How can an antibody grip a surface that is both oily and acidic? This site, on a DUF4296 domain-containing protein from Cytophagales, mixes leucines and tyrosines, which readily shed water, with carboxylates, which are costly to bury without a partner. Every structure and outcome here comes from a model's prediction rather than an experiment.

Target: MKKLKLIIPIVIFLVSCGKNKLPEGILDEDKMVSVLIDIHIAEGLVSTLPINYDSSRTMYPMFENEVFRKHNVADSVFHRSLEYYLANPRIIDRIYARTIDSLNVIEKSGNTKETDDLPQ

Starting antibody Fv: VH: QVQLQQSGPRLVRPSQTLSLTCAISGDSLTSKVMYWSWIRQSPSRGLEWLGRTYYRSRWRNEYAVSVKSRITVNPDTSRNQFTLQLNSVTPEDTALYYCARGFQIPRIPYPDYWGQGTLVTVSS VL: QSALTQPASVSGSPGQSITISCTGTSSDIGGYNIVTWYQQHPDKAPKVLLYYVSYRPSGVSSRFSGSKSGNTASLTISGLQAEDQADYHCSSLASSNTLVFGGGTKLTVL

Backbone model:
């Protein structure tokens, strides 16, 4: 009477292994936001520099590289991550909504020091 | 799918105001990542960025120095569209006018979507 | 007048390489490294080929490459093909957060 119970366990893994699955070397959204905030602050700082500053050194990339050093992020990783998120307008818009909201808070809660001005 | 659809008159008399409209579908005019721009192209000047509008807690505008005294770019959030007004036009304002979307991201300020273009002739 | 200077025309034969220059100032190309190249076929809007001097968007052929030295950016097209016959434009971010364009270069493929 029994069995035959050879129960073939078709174990359906209902675990969503793909949730938040990013390709290797892609920054997550939180990290992207943190880096982008500082990129915009750096762009604002460069815009206040004298135009006749040492032209043998390209100033914007120097400030941008300091942001990457602060966040321990390689330039190539930031570049690939940016391209990854640009391929999905809804995601990049969400990242930028957070980025701009943080920049607006910094502008309103900061003092009048020029280094705290948001880029335009 | 993002699409920019232009409309407006193709013939404008000298000294009048050129007015064009760009309607947006597949995106929102109030997107915090986007610039909404006008660019024109003529044989004598090539591509010429005219200006943009964007939303960052309030509407902001930036205009090219060459047209700053005559240009206005206005958002219309209720219709999800933005307009170009260029006052006191001359025959030198004859050009193919494009609206365009671009990113506020410093590395990529270029437009990724363009309207179909509107050839505007300024002539009496 | 265009803010950036490009040659009016260049030509090349299929399979060869050509280079198009774009010269600005320390207030744009020299100061920012934010240079974009566009390809424009007749009756079409421009399409981006390269940004930030040398980066290719997804779907752009590796035959297109870019470089910059001082105030001059360069677009190089290798393995020239008939469909590369088009107008090519450069642009740069400039001081006061504005965008400036070159006058355009007509490429003829012989």
């Amino acid at each position: 009477m029994k069995k035959l119970k050879l129960i073939i366990p078709i174990v359906i893994f209902l675990v969503s292994c793909g949730k938040n699955k990013l390709p290797e070397g892609i920054l997550d959204e939180d990290k992207m936001v943190s880096v982008l905030i500082d990129i915009h602050i750096a762009e604002g700082l460069v815009s206040t520099l004298p135009i006749n500053y040492d032209s043998s050194r390209t100033m914007y990339p120097m400030f941008e590289n300091e942001v990457f050093r602060k966040h321990n992020v390689a330039d190539s990783v930031f570049h690939r991550s940016l391209e990854y998120y640009l391929a999905n307008p809804r995601i990049i818009d969400r990242i930028y909504a957070r980025t701009i909201d943080s920049l607006n808070v910094i502008e309103k809660s900061g003092n009048t020091k020029e280094t705290d001005d948001l880029p335009q | 799918q993002v699409q920019l659809q232009q409309s407006g008159p193709r013939l404008v008399r000298p000294s009048q105001t050129l007015s064009l409209t760009c309607a947006i579908s597949g995106d929102s005019l109030t997107s915090k990542v986007m610039y909404w721009s006008w660019i024109r192209q003529s044989p004598s000047r090539g591509l010429e960025w005219l200006g943009r509008t964007y939303y960052r807690s309030r509407w902001r505008n930036e205009y090219a120095v060459s047209v700053k005294s005559r240009i206005t770019v206005n958002p219309d959030t209720s219709r999800n569209q933005f307009t170009l007004q260029l006052n006191s036009v001359t025959p030198e304002d004859t050009a193919l006018y494009y609206c365009a979307r671009g990113f506020q991201i410093p590395r990529i300020p270029y437009p990724d979507y363009w309207g179909q273009g509107t050839l505007v002739t300024v002539s009496s | 007048q265009s803010a950036l200077t490009q040659p009016a025309s260049v030509s090349g034969s299929p399979g060869q390489s050509i280079t198009i220059s774009c010269t600005g100032t320390s207030s744009d190309i020299g100061g920012y490294n934010i240079v974009t190249w566009y390809q424009q076929h007749p009756d079409k809007a421009p399409k981006v080929l390269l940004y930030y001097v040398s980066y290719r968007p997804s779907g752009v052929s590796s035959r297109f490459s870019g470089s910059k030295s001082g105030n001059t950016a360069s677009l190089t097209i290798s393995g020239l093909q008939a469909e590369d016959q088009a107008d090519y434009h450069c642009s740069s971010l400039a001081s006061s957060n504005t965008l400036v364009f070159g006058g355009g270069t007509k490429l003829t493929v012989l």

Numbering is sequential along each chain. Antibody residues carry HC (heavy chain) or LC (light chain), and unprefixed residues are the target's. The starting antibody is the current lead until a design improves on it.

What happens on changing HC Lys32 to Pro, HC Ile105 to Leu and LC Gly31 to Ser? The combination is expected to hurt badly. Originally, the lysine pairs with Asp101, the isoleucine rests against Leu82 and Tyr96, and the glycine hydrogen-bonds backbone to backbone with Tyr60. The variant cannot be placed reliably, leaving the cause open.

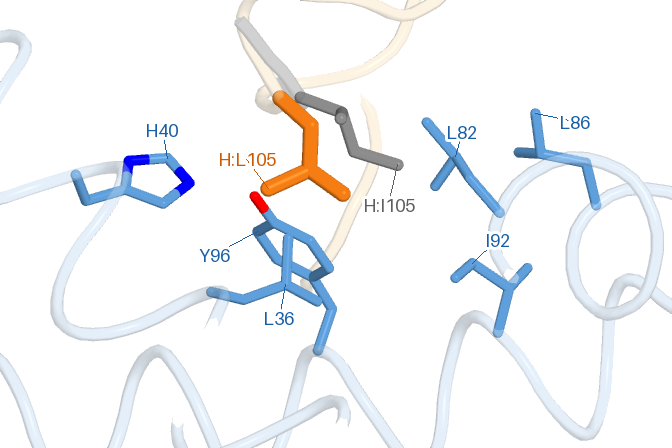
HC Ile105 to Leu, overlaid on the earlier pose near Leu82 and Tyr96, with the old side chain gray, the new orange and target residues blue. Here and below, any dashes link polar atoms that lie close in one sampled model; the discussion ignores those that don't recur across predictions.

How does HC Arg107 to Asn fare alone? Binding becomes far less likely, by the model. This CDR-H3 arginine forms salt bridges with Glu64 and Asp75 and lies against Phe78. No dependable pose emerges without it, probably because short, neutral asparagine cannot satisfy those acids.

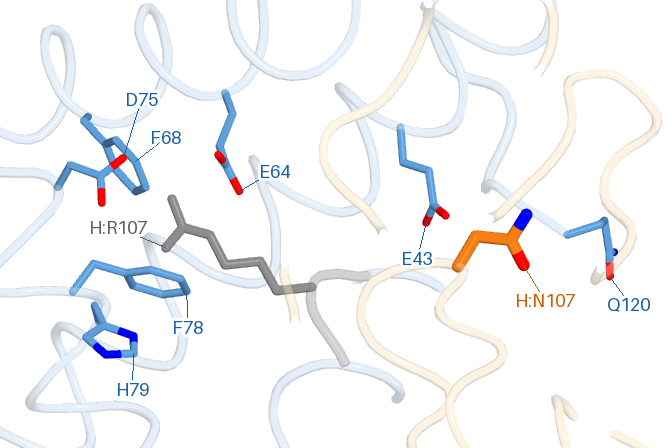
HC Arg107 to Asn, overlaid on the earlier pose near Glu64 and Asp75.

What about LC Leu93 to Arg? It is expected to help, and this design becomes the current lead. In CDR-L3, leucine only grazes Glu43, whereas arginine forms a salt bridge with it. Giving that acid a partner plausibly explains the gain.

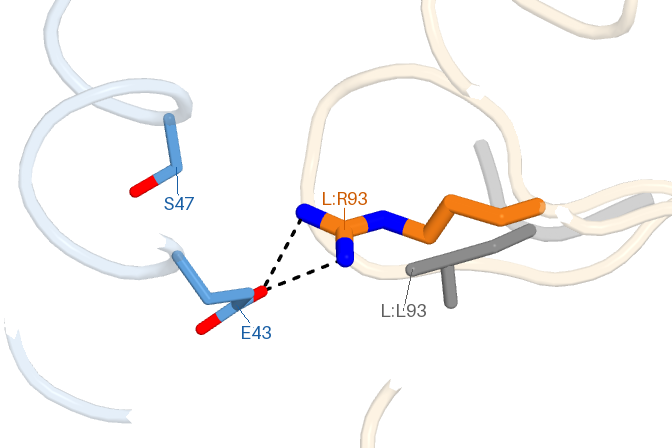
LC Leu93 to Arg, beside Glu43 and Ser47.

What follows from HC Lys32 to Pro, HC Pro106 to Gly and LC Arg93 to Leu? Predicted binding falls sharply. The changes remove charges paired with Asp101 and Glu43, plus a ring nestled against Ile39, His40, Glu43 and Tyr60. Glycine may also loosen CDR-H3, but there is no trustworthy pose to inspect.

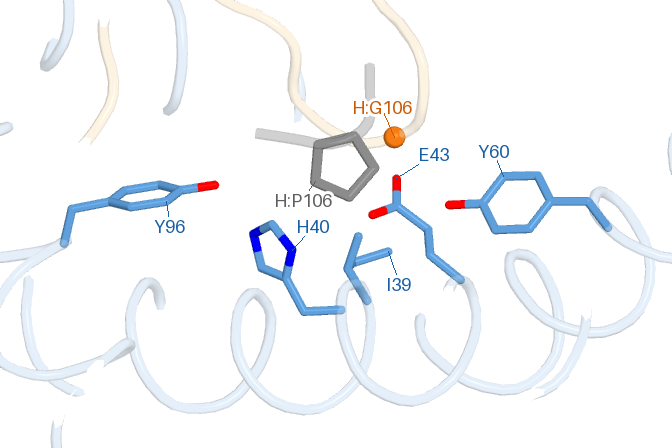
HC Pro106 to Gly, near Ile39, His40, Glu43 and Tyr60.

What does HC Ile105 to Asn do? It is expected to hurt greatly. Isoleucine touches Leu82, Ile92 and Tyr96; asparagine keeps only Tyr96, adding a hydrogen bond. The antibody shifts and CDR-L1 loses backbone bonds to Thr58 and Met59, suggesting that the nonpolar contact helps seat this lead.

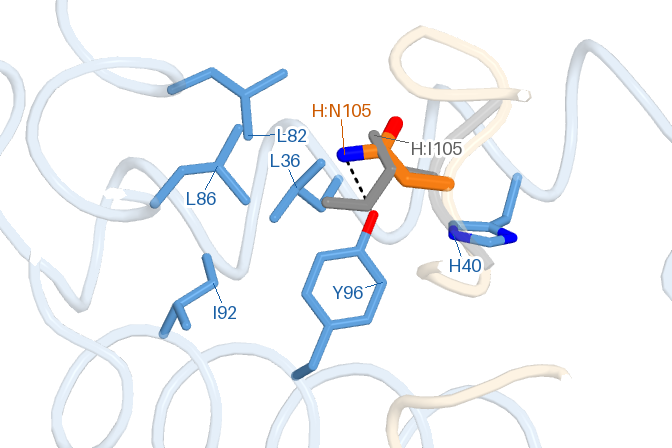
HC Ile105 to Asn, among Leu82, Ile92 and Tyr96.

How do HC Lys32 to Met, HC Arg56 to Leu and LC Tyr52 to Trp combine? By the model, this design is much less likely to bind. Methionine lacks the charge that pairs with Asp101, and tryptophan lacks tyrosine's hydroxyl for bonding to Glu64; the arginine's contacts are only glancing. Without a credible pose, these explanations remain guesses.

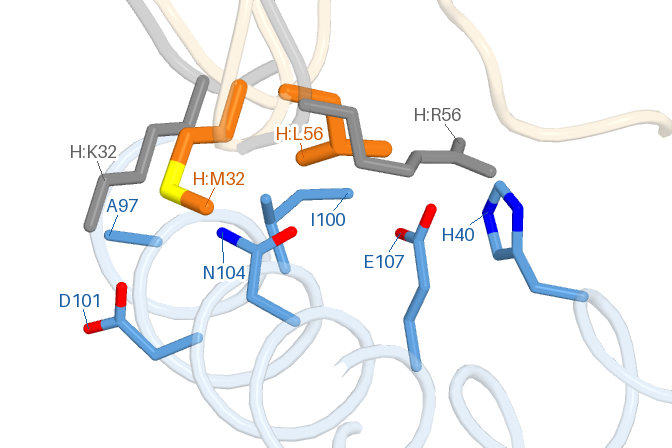
HC Lys32 to Met and HC Arg56 to Leu, overlaid on the earlier pose near Asp101 and Glu107.

And LC Tyr55 to Ser, in CDR-L2? The change is expected to hurt. Tyrosine bonds to Asp75 and leans on His79, while serine bonds to His79 and Glu83. The antibody moves, gaining a salt bridge to Glu107 but losing the Asp101 bridge and CDR-L1 backbone bonds, apparently a poor trade.

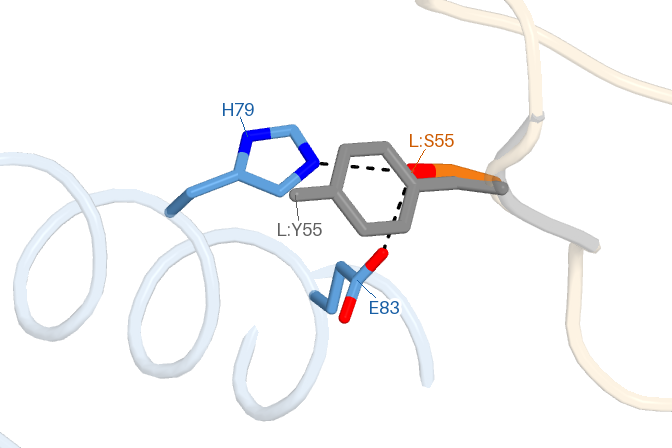
LC Tyr55 to Ser near His79 and Glu83, with the old binder overlaid on the new pose.

Where do HC Pro106 to His, LC Gly30 to Gln and LC Ile34 to Phe take the design? They make it far less likely to bind, by the model. Histidine retains only Glu43 among proline's neighbors, glutamine bonds to Ser55's backbone as the Thr58 bond disappears, and phenylalanine keeps the Tyr60 contact. The pose shifts, perhaps because histidine fits proline's niche poorly.

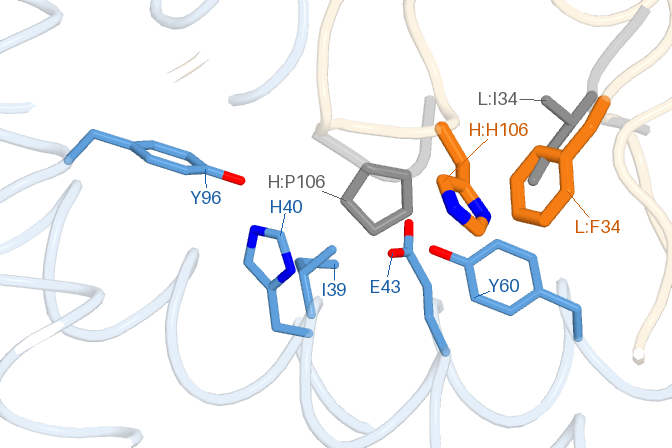
HC Pro106 to His and LC Ile34 to Phe, near Glu43 and Tyr60.

What comes of HC Lys32 to Pro, HC Ser57 to Thr and HC Ile105 to Leu? Together they are expected to hurt considerably. In an altered pose, proline touches Asp93 and Ala97 but cannot pair with Asp101. Threonine loses serine's hydrogen bonding to Asn104, and leucine keeps Leu82 and Tyr96 but not Ile92. The polar losses may matter, though none is isolated.

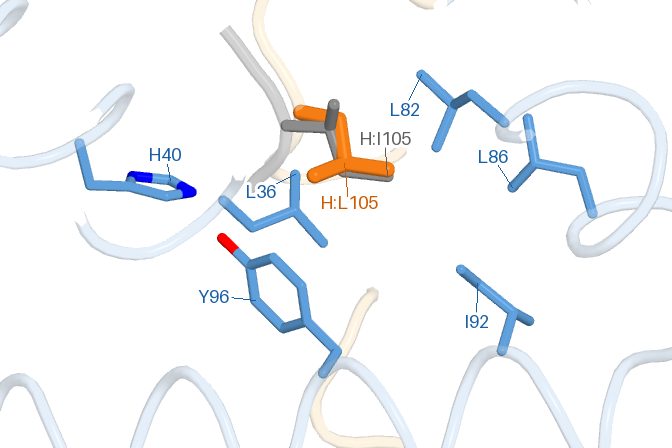
HC Ile105 to Leu, near Leu82, Ile92 and Tyr96.

How about HC Ser57 to His, HC Ile105 to Val and LC Tyr52 to Met? The model makes binding less likely. Histidine still bonds to Asn104, but the smaller valine loses Ile92, and methionine abandons tyrosine's contacts with Tyr60 and Glu64. Either loss could contribute.

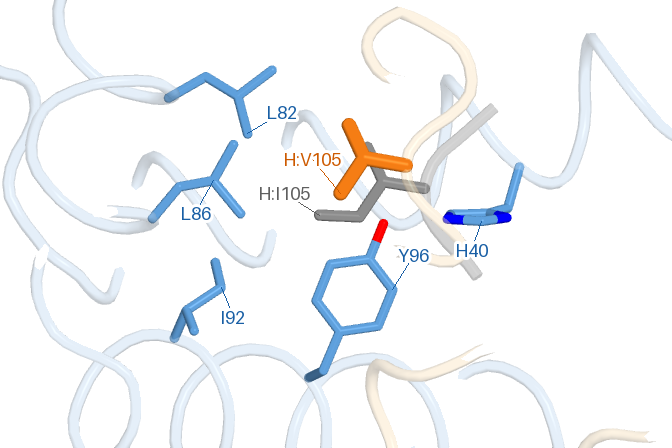
HC Ile105 to Val, near Leu82, Ile92 and Tyr96.

What results from HC Ser31 to Arg with HC Gln104 to Ile? The pair is expected to help, and both enter the current lead. In CDR-H1, arginine pairs with Asp93 where serine has no lasting contact. Isoleucine packs against His40 and Tyr96, replacing hydrogen bonds from glutamine's backbone. Charge pairing, nonpolar burial or both may be responsible.

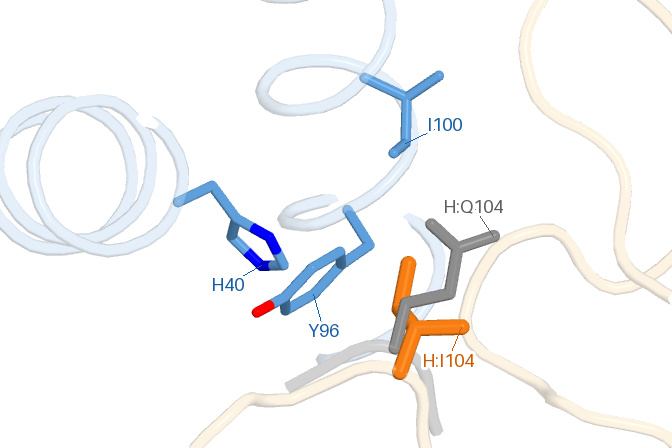
HC Gln104 to Ile, beside His40 and Tyr96.

What is the effect of HC Ile108 to Tyr, HC Pro109 to Lys and LC Asn33 to His? Binding is more likely, by the model, and all three carry forward. Tyrosine extends isoleucine's Leu82 contact to Leu86 and Glu83, hydrogen-bonding to the latter. Lysine pairs with Glu43 where proline has no stable contact, and histidine touches Thr58 as well as Pro61. Each plausibly suits this mixed surface, but their shares are unknown.

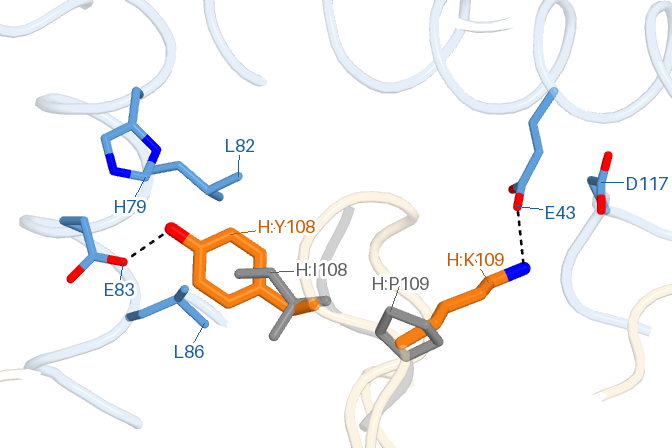
HC Ile108 to Tyr and HC Pro109 to Lys, near Glu43, Glu83 and Leu86.

How does the current lead respond to HC Ile105 to Ala and HC Tyr108 to Asn? These changes are expected to hurt. Alanine scarcely reaches Leu82 and Tyr96, and asparagine keeps Leu86 but loses Leu82 and Glu83. The smaller side chains probably leave this patch underfilled.

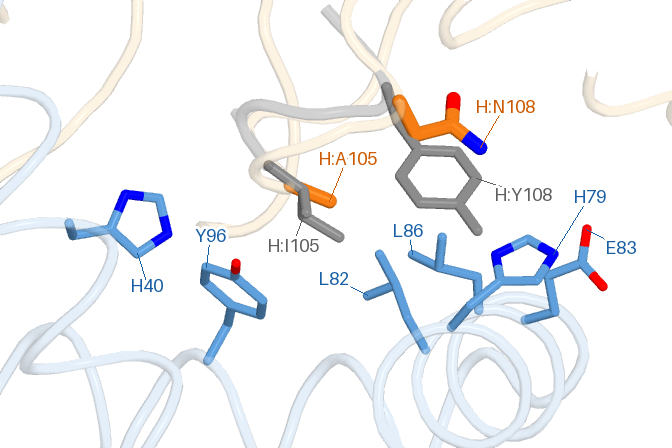
HC Ile105 to Ala and HC Tyr108 to Asn, near Leu82, Glu83 and Tyr96.

What about HC Ile104 to His? By the model, it lowers the likelihood of binding. Histidine keeps Tyr96 but exchanges packing against His40 for a backbone hydrogen bond, and HC Pro106 also loses His40. Nonpolar contact seems preferable here, consistent with the earlier replacement of glutamine.

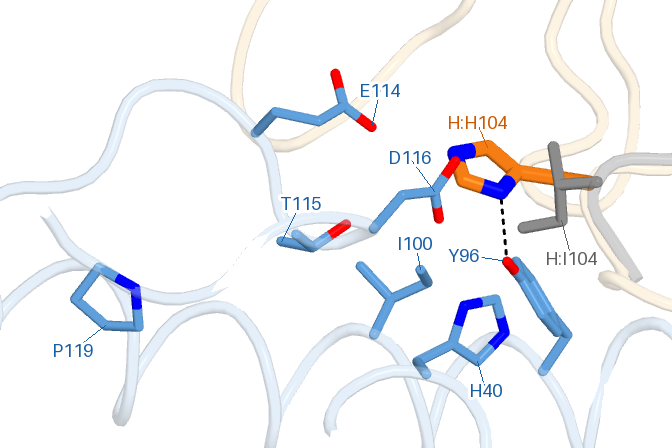
HC Ile104 to His, beside His40 and Tyr96.

What happens with HC Ile105 to Leu, LC Tyr55 to Val and LC Arg93 to Leu? The set is expected to hurt severely. HC Leu105 retains Leu82 and Tyr96 and adds Leu86, but valine loses tyrosine's His79 contact and LC Leu93 cannot pair with Glu43. The contacts point toward the LC changes without proving it.

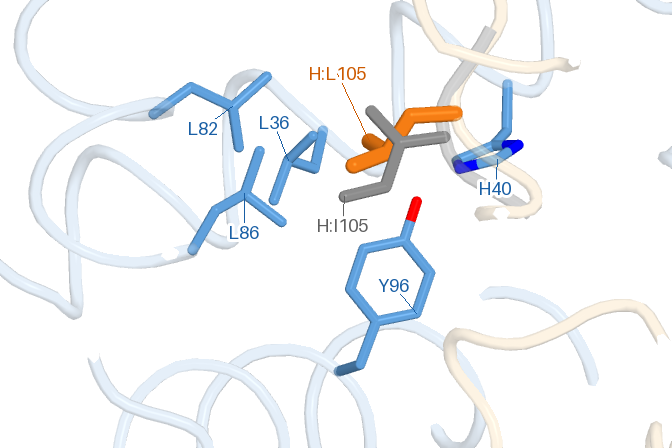
HC Ile105 to Leu, among Leu82, Leu86 and Tyr96.

How does HC Ile105 to Asn fare in the current lead? Predicted binding is about unchanged, and isoleucine stays. Asparagine trades packing against Leu82 and Tyr96 for a hydrogen bond to Tyr96. The contacts do not settle why this costs so much less than before; HC Ile104 and HC Tyr108 may now help cover the patch.

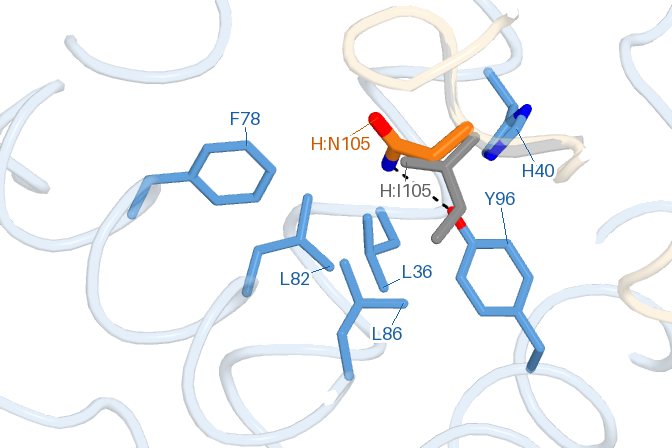
HC Ile105 to Asn, near Leu82 and Tyr96.

The best design overall combines HC Ser31 to Arg, HC Gln104 to Ile, HC Ile108 to Tyr, HC Pro109 to Lys, LC Asn33 to His and LC Leu93 to Arg. By the model, it is far more likely to bind than the starting antibody, and its interface is confidently predicted.

Final sequence: VH: QVQLQQSGPRLVRPSQTLSLTCAISGDSLTRKVMYWSWIRQSPSRGLEWLGRTYYRSRWRNEYAVSVKSRITVNPDTSRNQFTLQLNSVTPEDTALYYCARGFIIPRYKYPDYWGQGTLVTVSS VL: QSALTQPASVSGSPGQSITISCTGTSSDIGGYHIVTWYQQHPDKAPKVLLYYVSYRPSGVSSRFSGSKSGNTASLTISGLQAEDQADYHCSSRASSNTLVFGGGTKLTVL

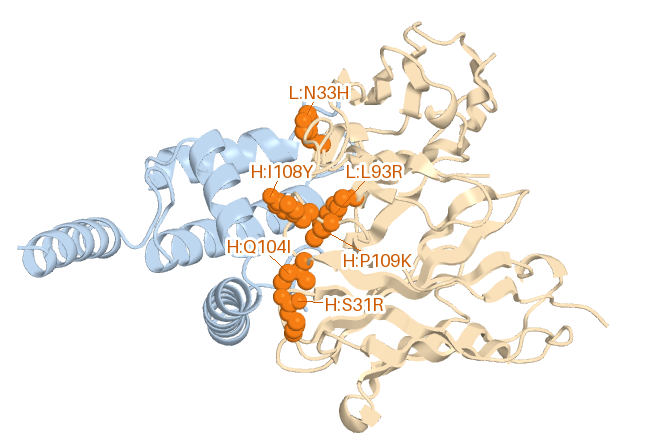
The final complex, with the target pale blue, the binder pale orange and changed side chains as orange spheres.

The predictions favor a nonpolar CDR-H3 center surrounded by positive charges. HC Ile104, HC Ile105 and HC Pro106 cover His40, Leu82 and Tyr96, while HC Tyr108 offers a ring to the leucines and a hydroxyl to Glu83. Among the charges, the evidence is clearest for HC Arg107 at Glu64 and Asp75 and LC Arg93 at Glu43; HC Arg31 and HC Lys109 have support only in combinations. The predictions also favor keeping LC Tyr55 against His79 and, less directly, LC Tyr52 and the CDR-L1 backbone bonds. They discourage removing partners for the acids, shrinking the central side chains, or swapping packing for a hydrogen bond, although tolerance at HC Ile105 depends on the surrounding design.